Scientist: The target is a bacterial HPr family phosphocarrier protein.

Target sequence: MSKIEKDIVVMNKKGLHARPAVLFVQMADKFDVAVTIAKGEEQINGKSIMALLMLGAQYKTPLRVTIDGEDAQRAADAIEEFFAKQEEDLTP

Starting binder: MSKKDKIKIFYKLFDDLEKEVLELIDRAEKEGIDTDKLFAEVDRIILKYLKKFNDLTDEGLDDDDEYEKLFKKLKKLIAEFEAKLDKYADEAQ

Folding the sequences together gives this model.
Amino acid sequence: MSKIEKDIVVMNKKGLHARPAVLFVQMADKFDVAVTIAKGEEQINGKSIMALLMLGAQYKTPLRVTIDGEDAQRAADAIEEFFAKQEEDLTP
Amino acid sequence: MSKKDKIKIFYKLFDDLEKEVLELIDRAEKEGIDTDKLFAEVDRIILKYLKKFNDLTDEGLDDDDEYEKLFKKLKKLIAEFEAKLDKYADEAQ
């Protein structure tokens, strides 16, 4: 089992609003990993759409993402790429 | 479709979401559904309705202020669901 931690900055200028949140959960669900996202002291399950929306990460918000599971590196790469994109570059 | 008609569709969406989630929570309280299963089912329902919300905003909202108002109302509704789930989890210990 692998555990990877990444410091990530939200680069979508609109932040983690409804559309990117749905796309993130759909992408993260493809990997057999646990995803934990921390914003400051707040820590949530990254595969929960409810928790993700309530986290409310805006443009340039620093996040610490922990990925734990058998496919952690591929999930980490996908997650890192996701947060680096602008709204118009996000695809289903 | 007029702007007012589109806004009515969003509010109908919120009403439907609320009804579906509250009916599930009510059923869980009566049947004693596992807390993790209830959370996962509520999360699945929210995801379903957010996809609909996203489809509607992609087709018809030209105004960032209106989007922000609708999204704020949606987040308030989801926060209410979270509070009810927290109560359920506390009582199920």
């Amino acid at each position: 089992m692998s555990k990877i931690e990444k410091d990530i900055v939200v680069m979508n200028k609109k932040g983690l609003h409804a559309r990117p949140a749905v796309l993130f959960v759909q992408m993260a669900d493809k990997f057999d990993v646990a995803v934990t996202i921390a914003k400051g002291e707040e820590q949530i399950n990254g595969k929960s759409i409810m928790a993700l929306l309530m986290l409310g990460a805006q443009y340039k918000t620093p996040l610490r993402v922990t990925i734990d599971g058998e496919d952690a590196q591929r999930a980490a790469d996908a997650i890192e790429e996701f947060f680096a994109k602008q709204e118009e570059d996000l695809t289903p | 479709m007029s702007k007012k008609d589109k806004i009515k569709i969003f509010y109908k969406l919120f009403d439907d979401l609320e009804k579906e989630v509250l009916e599930l929570i009510d059923r869980a309280e009566k049947e004693g559904i596992d807390t993790d299963k209830l959370f996962a089912e509520v999360d699945r329902i929210i995801l379903k309705y957010l996809k609909k919300f996203n489809d509607l905003t992609d087709e018809g909202l030209d105004d960032d202020d209106e989007y922000e108002k609708l999204f704020k109302k949606l987040k308030k509704l989801i926060a209410e669901f979270e509070a009810k789930l927290d109560k359920y989890a506390d009582e199920a210990q």

All structures and outcomes here are computed, with nothing measured in a lab. Does the variant with K51M, F71H and E82M gain or lose affinity?

Colleague: It is predicted to lose affinity. Binder Phe71 lies against target His17, Ala18 and Leu53, whereas His71 only grazes Ala18. The binder's Met51 mostly lets go of target Val22, and its Asn54 loses a hydrogen bond to Ala18's backbone. That apparently outweighs Met82's new packing on target Met50 and Met54.

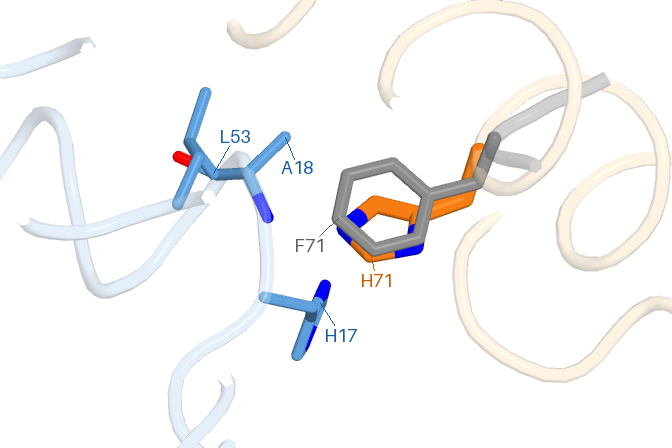
F71H beside target His17, Ala18 and Leu53, with the old side chain gray, the new one orange and target residues blue. The close-ups each come from a single predicted structure, whose polar contacts are dashed; the description keeps to bonds found in a majority of the models.

Scientist: Do L50V, K51M, F71E and E82M weaken or strengthen the association?

Colleague: They strengthen it in the prediction, making this the working design. On binder helix 2, the smaller Val50 still meets target Ala18, Val22 and Leu53, and Met51 touches Val22. On helix 3, Glu71 hydrogen-bonds to target Ala18's backbone, which phenylalanine's ring cannot do, and Met82 covers target Met50 and Met54. Both methionine swaps also appear in the losing variant, so the difference probably involves binder positions 50 and 71.

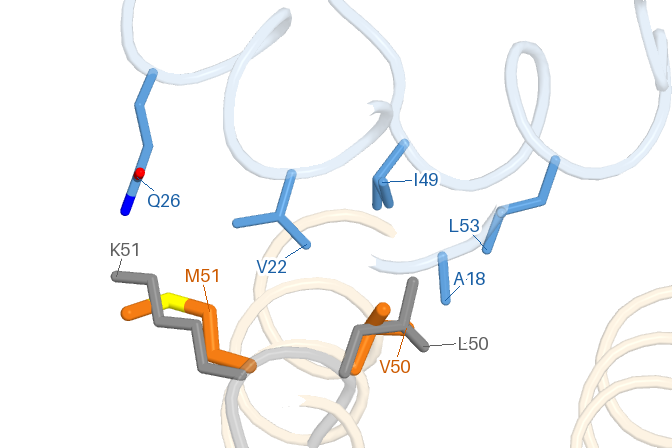
L50V and K51M near target Ala18, Val22, Ile49 and Leu53.

Scientist: Could V50T, N54W and Y67R cost the binder some grip?

Colleague: Yes, the modelled grip loosens sharply. The binder's more polar Thr50 loses target Leu53. Its Trp54 rests on target Arg19 and Val22 without asparagine's bonds to the Ala18 and Arg19 backbone, and Arg67 drops tyrosine's hydrogen bond to target His17.

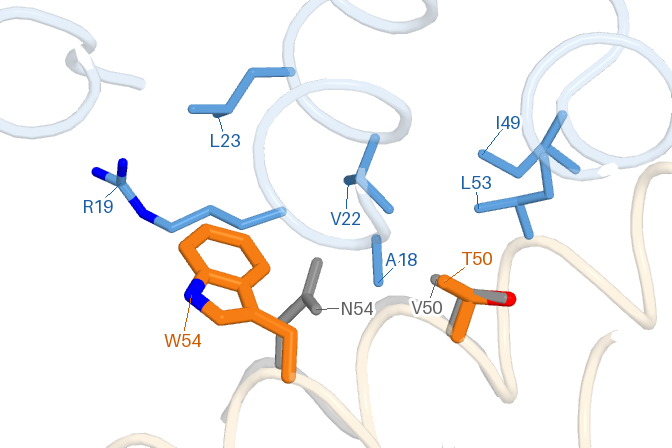
V50T and N54W near target Ala18, Arg19, Val22 and Leu53.

Scientist: Good or bad for binding: N54D, E71M, K75I and L85E?

Colleague: Very bad, by the prediction. The binder docks differently, with its Asp54 and Met71 leaving target Ala18 for target Met54 and Met50, respectively. Losing the backbone hydrogen bonds may let it slip.

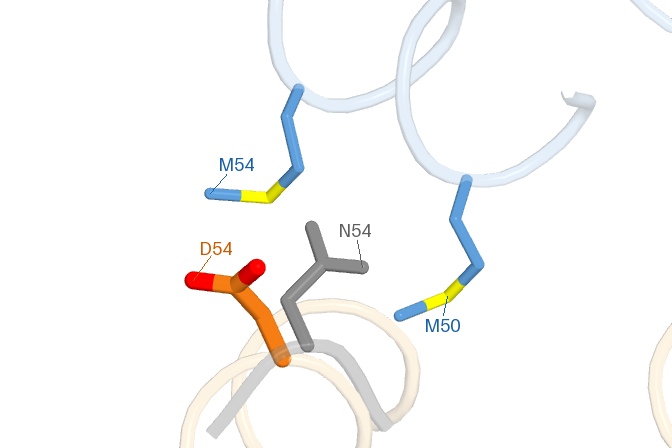
N54D near target Met50 and Met54, with the old binder laid onto the new pose.

Scientist: Would a variant with I46A, D58Y, E71K and K75S outcompete the working design?

Colleague: No, it is expected to lose badly. Binder Ala46 is too short to keep target Ile49, Ser75 hardly reaches target Met54, and Tyr58 finds no lasting partner. Binder Lys71 gives up target His17 and Ala18, perhaps because lysine cannot accept a backbone hydrogen bond.

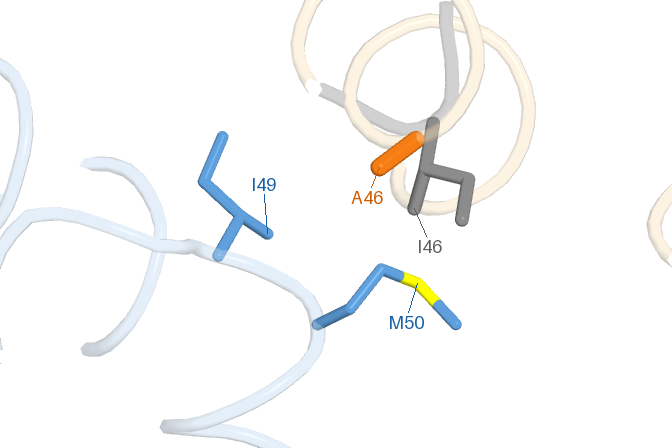
I46A beside target Ile49 and Met50.

Scientist: Is affinity gained or lost with Y67F, E71Q and A79G?

Colleague: Much is lost, in the model. Binder Phe67 lacks the hydroxyl for bonding to target His17, and Gln71 only brushes target Ala18, although glutamine can form hydrogen bonds. Binder position 79 stays marginal.

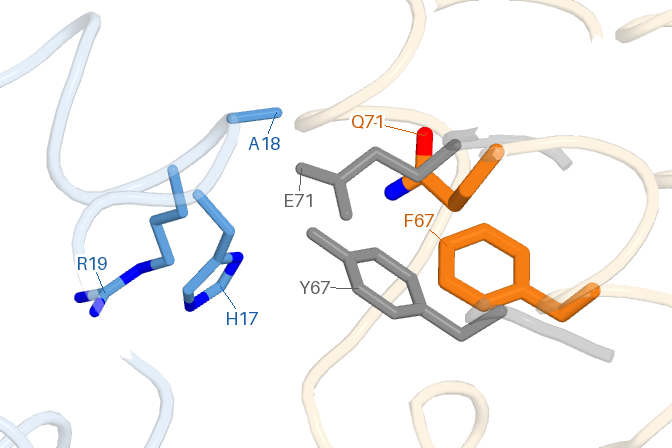
E71Q and Y67F near target His17, Ala18 and Arg19.

Scientist: Do D43V, N54Q, E71M and M82I weaken or strengthen the association?

Colleague: They are predicted to weaken it greatly, leaving no reliable pose. In the working design, binder Asp43 hydrogen-bonds to target Ser48 and the backbone of Ile49 and Met50. Valine cannot, though the other swaps may contribute.

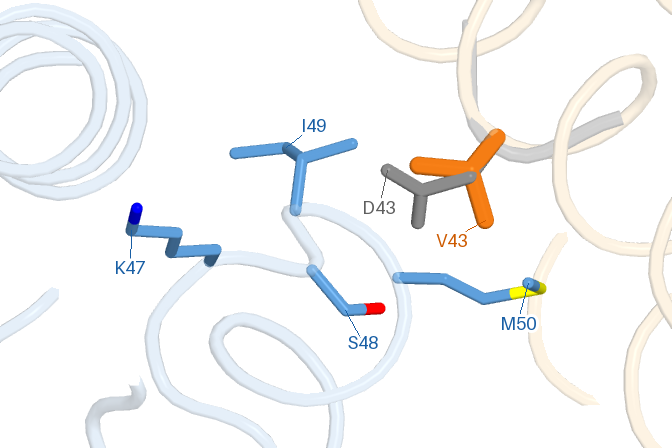
D43V laid onto the earlier pose near target Ser48, Ile49 and Met50.

Scientist: Could D43L, N54S and D58L loosen the grip?

Colleague: Yes, severely: the model cannot place this binder with confidence. Leucine approaches aspartate's shape without its oxygens, and binder Ser54 may be too short for asparagine's bonds to the target backbone.

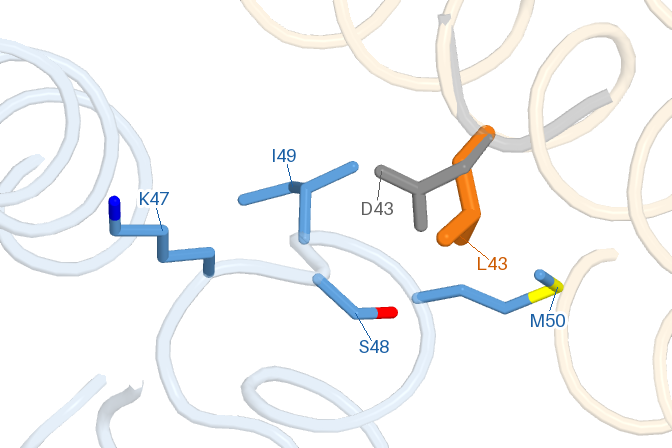
D43L laid onto the earlier pose near target Ser48, Ile49 and Met50.

Scientist: Are F53M, Y67F and M82L good or bad for binding?

Colleague: Very bad, as computed, and the docking is uncertain despite binder Asp43 remaining. The swaps remove the binder's ring against target Ala18 and its hydroxyl toward His17, and reshape its cover over target Met50 and Met54.

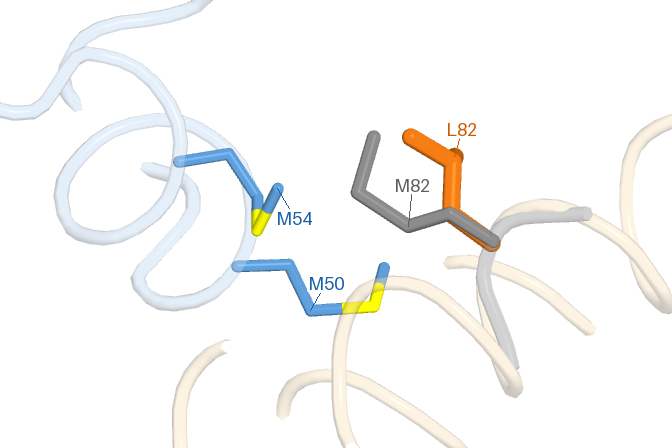
M82L beside target Met50 and Met54.

Scientist: Would D43Y, I46Q, F53M and A79G let the binder outcompete the working design?

Colleague: No, it is predicted to fall far behind, with no dependable pose. A bulky ring replaces the binder's compact aspartate, and its polar Gln46 seems ill suited to the greasy target Ile49 and Met50.

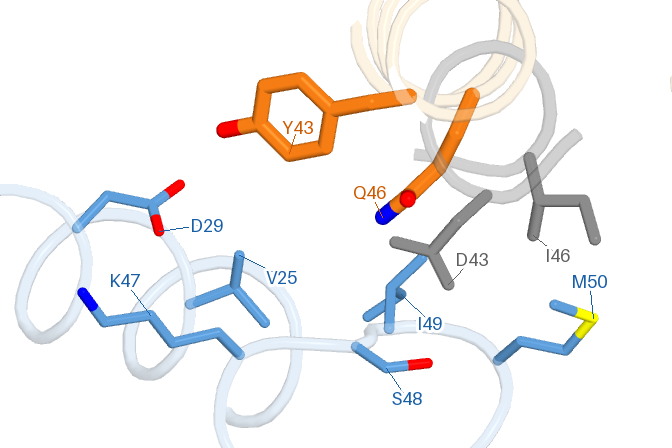
D43Y and I46Q laid onto the earlier pose near target Ser48, Ile49 and Met50.

Scientist: Does affinity rise or fall with M51S, Y67S, A79F and M82L?

Colleague: Predicted affinity falls steeply, and no clear pose emerges. The binder's serines probably cannot reach target Val22 and His17, while its Phe79 might crowd target Met54.

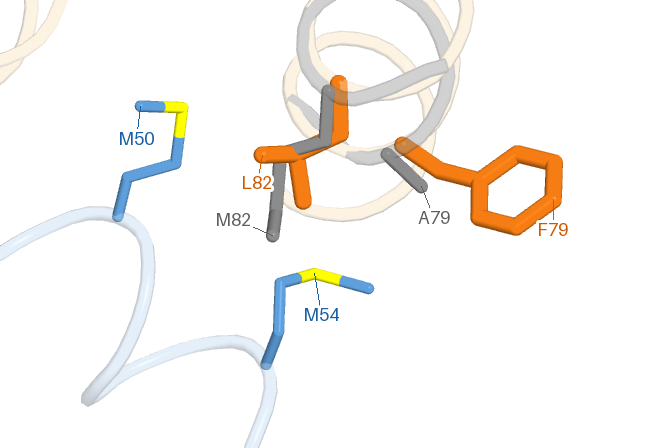
M82L and A79F beside target Met50 and Met54.

Scientist: Do F53L, Y67L and E71R weaken or strengthen the association?

Colleague: They weaken it greatly in the model. All three binder positions lose steady contact with the target's His17 and Ala18 patch. Extra packing on the target methionines apparently cannot compensate.

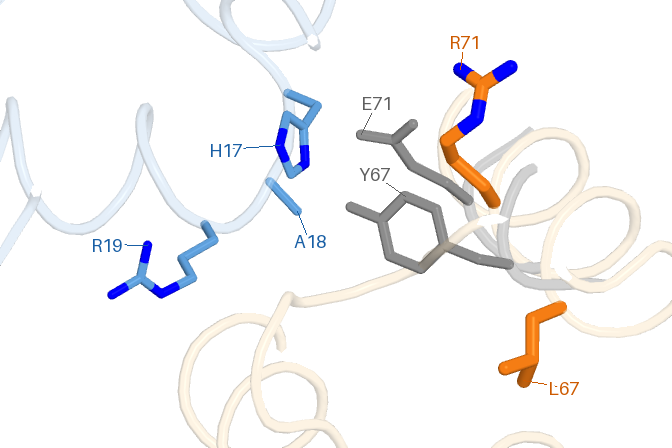
E71R and Y67L near target His17, Ala18 and Arg19.

Scientist: Could D43E, N54S and E71A cost some grip?

Colleague: Yes, a great deal is the prediction, with no trustworthy pose. Binder Glu43 keeps the charge, but its extra carbon may misplace the carboxylate. The other swaps also remove residues that bond to target Ala18, so length cannot take all the blame.

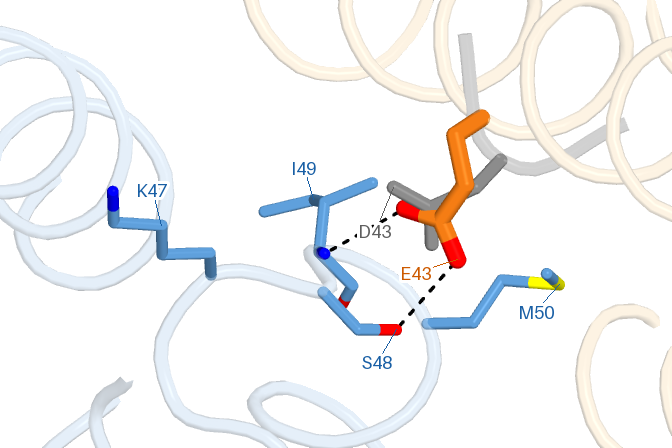
D43E beside target Ser48, Ile49 and Met50.

Scientist: Good or bad: D43W, I46L, E71I and I78V?

Colleague: Very bad for predicted binding, with the placement unresolved. Binder Trp43 and Ile71 discard carboxylates that bond to the target backbone, while Leu46 and Val78 alter the surface facing target Met50.

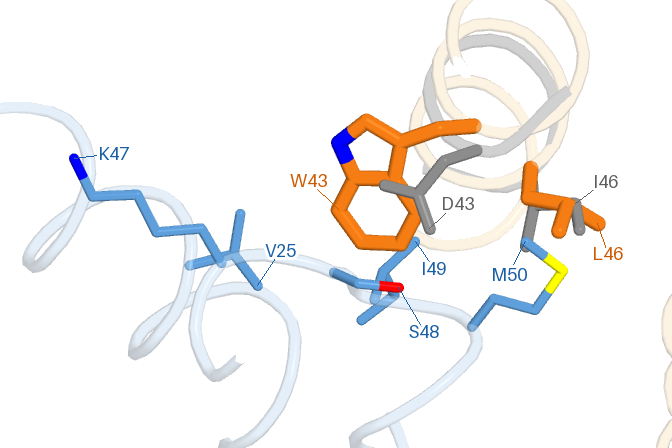
D43W and I46L laid onto the earlier pose near target Ser48, Ile49 and Met50.

Scientist: Would I46F, N54A, E71T and A79E beat the working design?

Colleague: No, that variant is expected to lose, though less heavily. Binder Ala54 touches target Arg19 without hydrogen bonding, Thr71 loses its contacts, and Phe46 keeps target Met50 but not Ile49. New packing, including binder Glu79 on target Met54, may soften the loss.

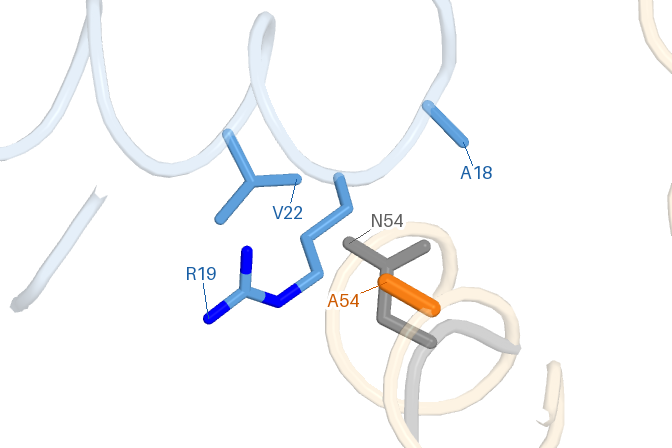
N54A beside target Ala18, Arg19 and Val22.

Scientist: Do I9K, I46V and E71H gain or lose affinity?

Colleague: They gain predicted affinity, and this becomes the working design. Binder Val46 retains target Ile49 and Met50, and His71 preserves glutamate's packing and its bond to target Ala18. Binder Lys75 adds a bond to target Leu53's backbone, and Val42 meets target Met50, though Leu85 leaves it. Binder position 9 makes no steady contact either way. His71 fits better than it did earlier, perhaps because Val50 has replaced leucine, but no single swap can be credited.

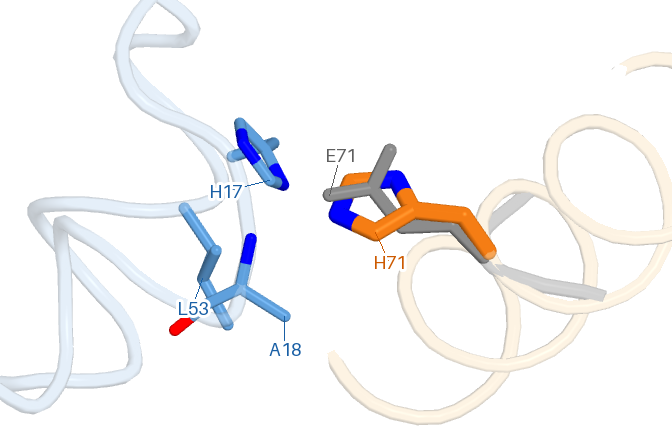
E71H beside target His17, Ala18 and Leu53.

Scientist: Do D43E, L47A, K75Y and A79P weaken or strengthen the association?

Colleague: They weaken it drastically in the prediction, which settles on no pose. Besides lengthening the aspartate, they trim binder Leu47, which touches target Val22 and Ile49, and replace the lysine bonding to target Leu53. Proline may also distort binder helix 3.

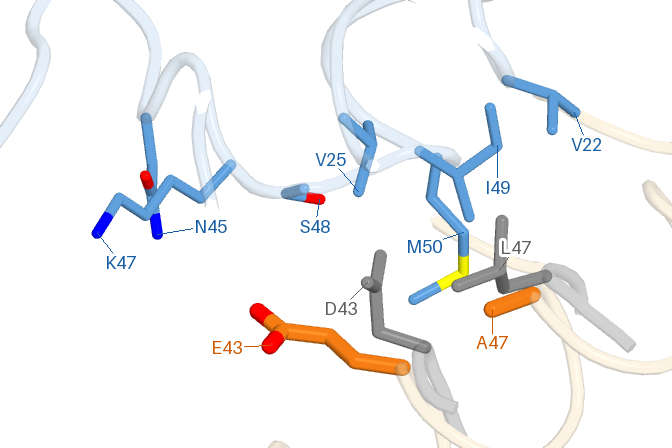
D43E and L47A laid onto the earlier pose near target Val22, Ser48 and Ile49.

Scientist: Could D43T, L47M, M51Y and Y67S loosen the grip?

Colleague: Yes, the computed grip is far looser and the docking unclear. One hydroxyl on binder Thr43 probably cannot replace aspartate's several bonds. Both tyrosine's link to target His17 and the side chains facing target Val22 change too.

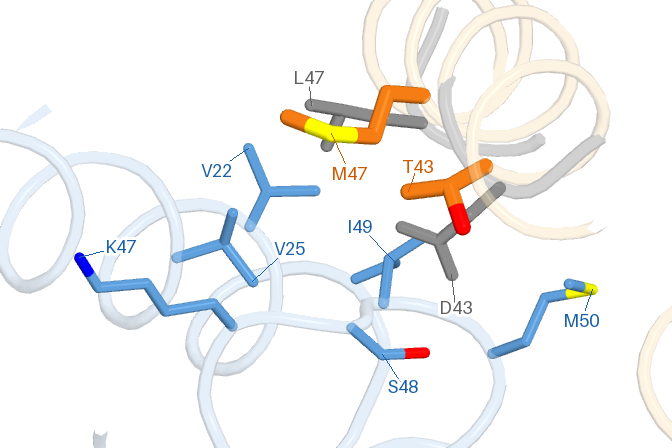
D43T and L47M laid onto the earlier pose near target Val22, Ser48 and Ile49.

Scientist: Good or bad for binding: V42F, D43Y and L47K?

Colleague: Very bad, as predicted, again without a credible pose. The binder trades its carboxylate and a small valine for rings beside target Met50, and puts a charge where leucine met target Val22 and Ile49.

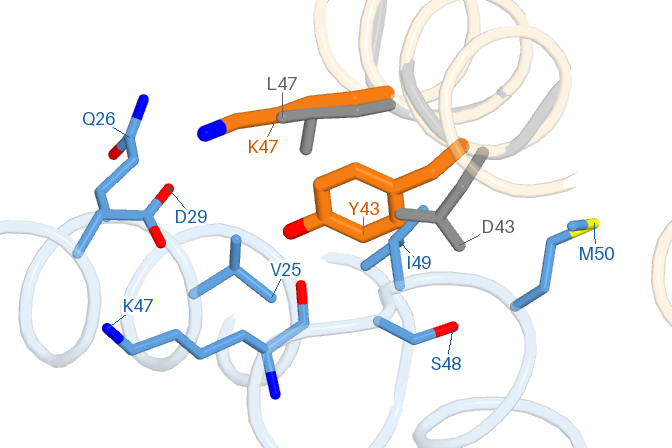
D43Y and L47K laid onto the earlier pose near target Ser48, Ile49 and Met50.

Scientist: Which design comes out best?

Colleague: The one carrying I9K, I46V, L50V, K51M, F71H and E82M. It is predicted to bind far better than the start, with a confidently modelled interface.

Final binder: MSKKDKIKKFYKLFDDLEKEVLELIDRAEKEGIDTDKLFAEVDRIVLKYVMKFNDLTDEGLDDDDEYEKLHKKLKKLIAEFMAKLDKYADEAQ

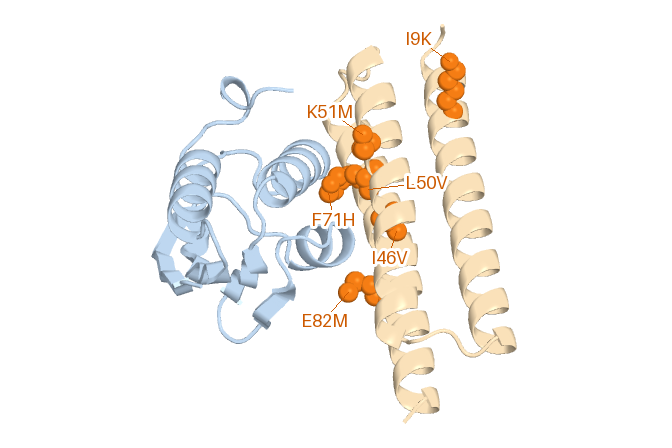
The final complex, with the target pale blue, the binder pale orange and changed side chains as orange spheres.

Scientist: What does this target want from a binder?

Colleague: The predictions favor hydrogen bonds flanking a nonpolar patch. On one side, binder Asp43 holds target Ser48 and the adjacent backbone. On the other, binder Asn54 and His71, or Glu71, bond to target Ala18's backbone, while Tyr67 reaches target His17. Binder Asp58 pairs with target Arg19, and Lys75 bonds to target Leu53's backbone.

Between them, modest hydrophobic side chains suit: binder Val46, Leu47, Val50 and Met51 around target Val22 and Ile49, Phe53 on target Ala18, and Ile78 and Met82 over target Met50 and Met54.

The predictions argue against replacing binder Asp43, Asn54 or Tyr67, placing a positive charge at binder position 71, or making positions 46, 47 and 50 polar. Since swaps always come in groups, these preferences remain inferences.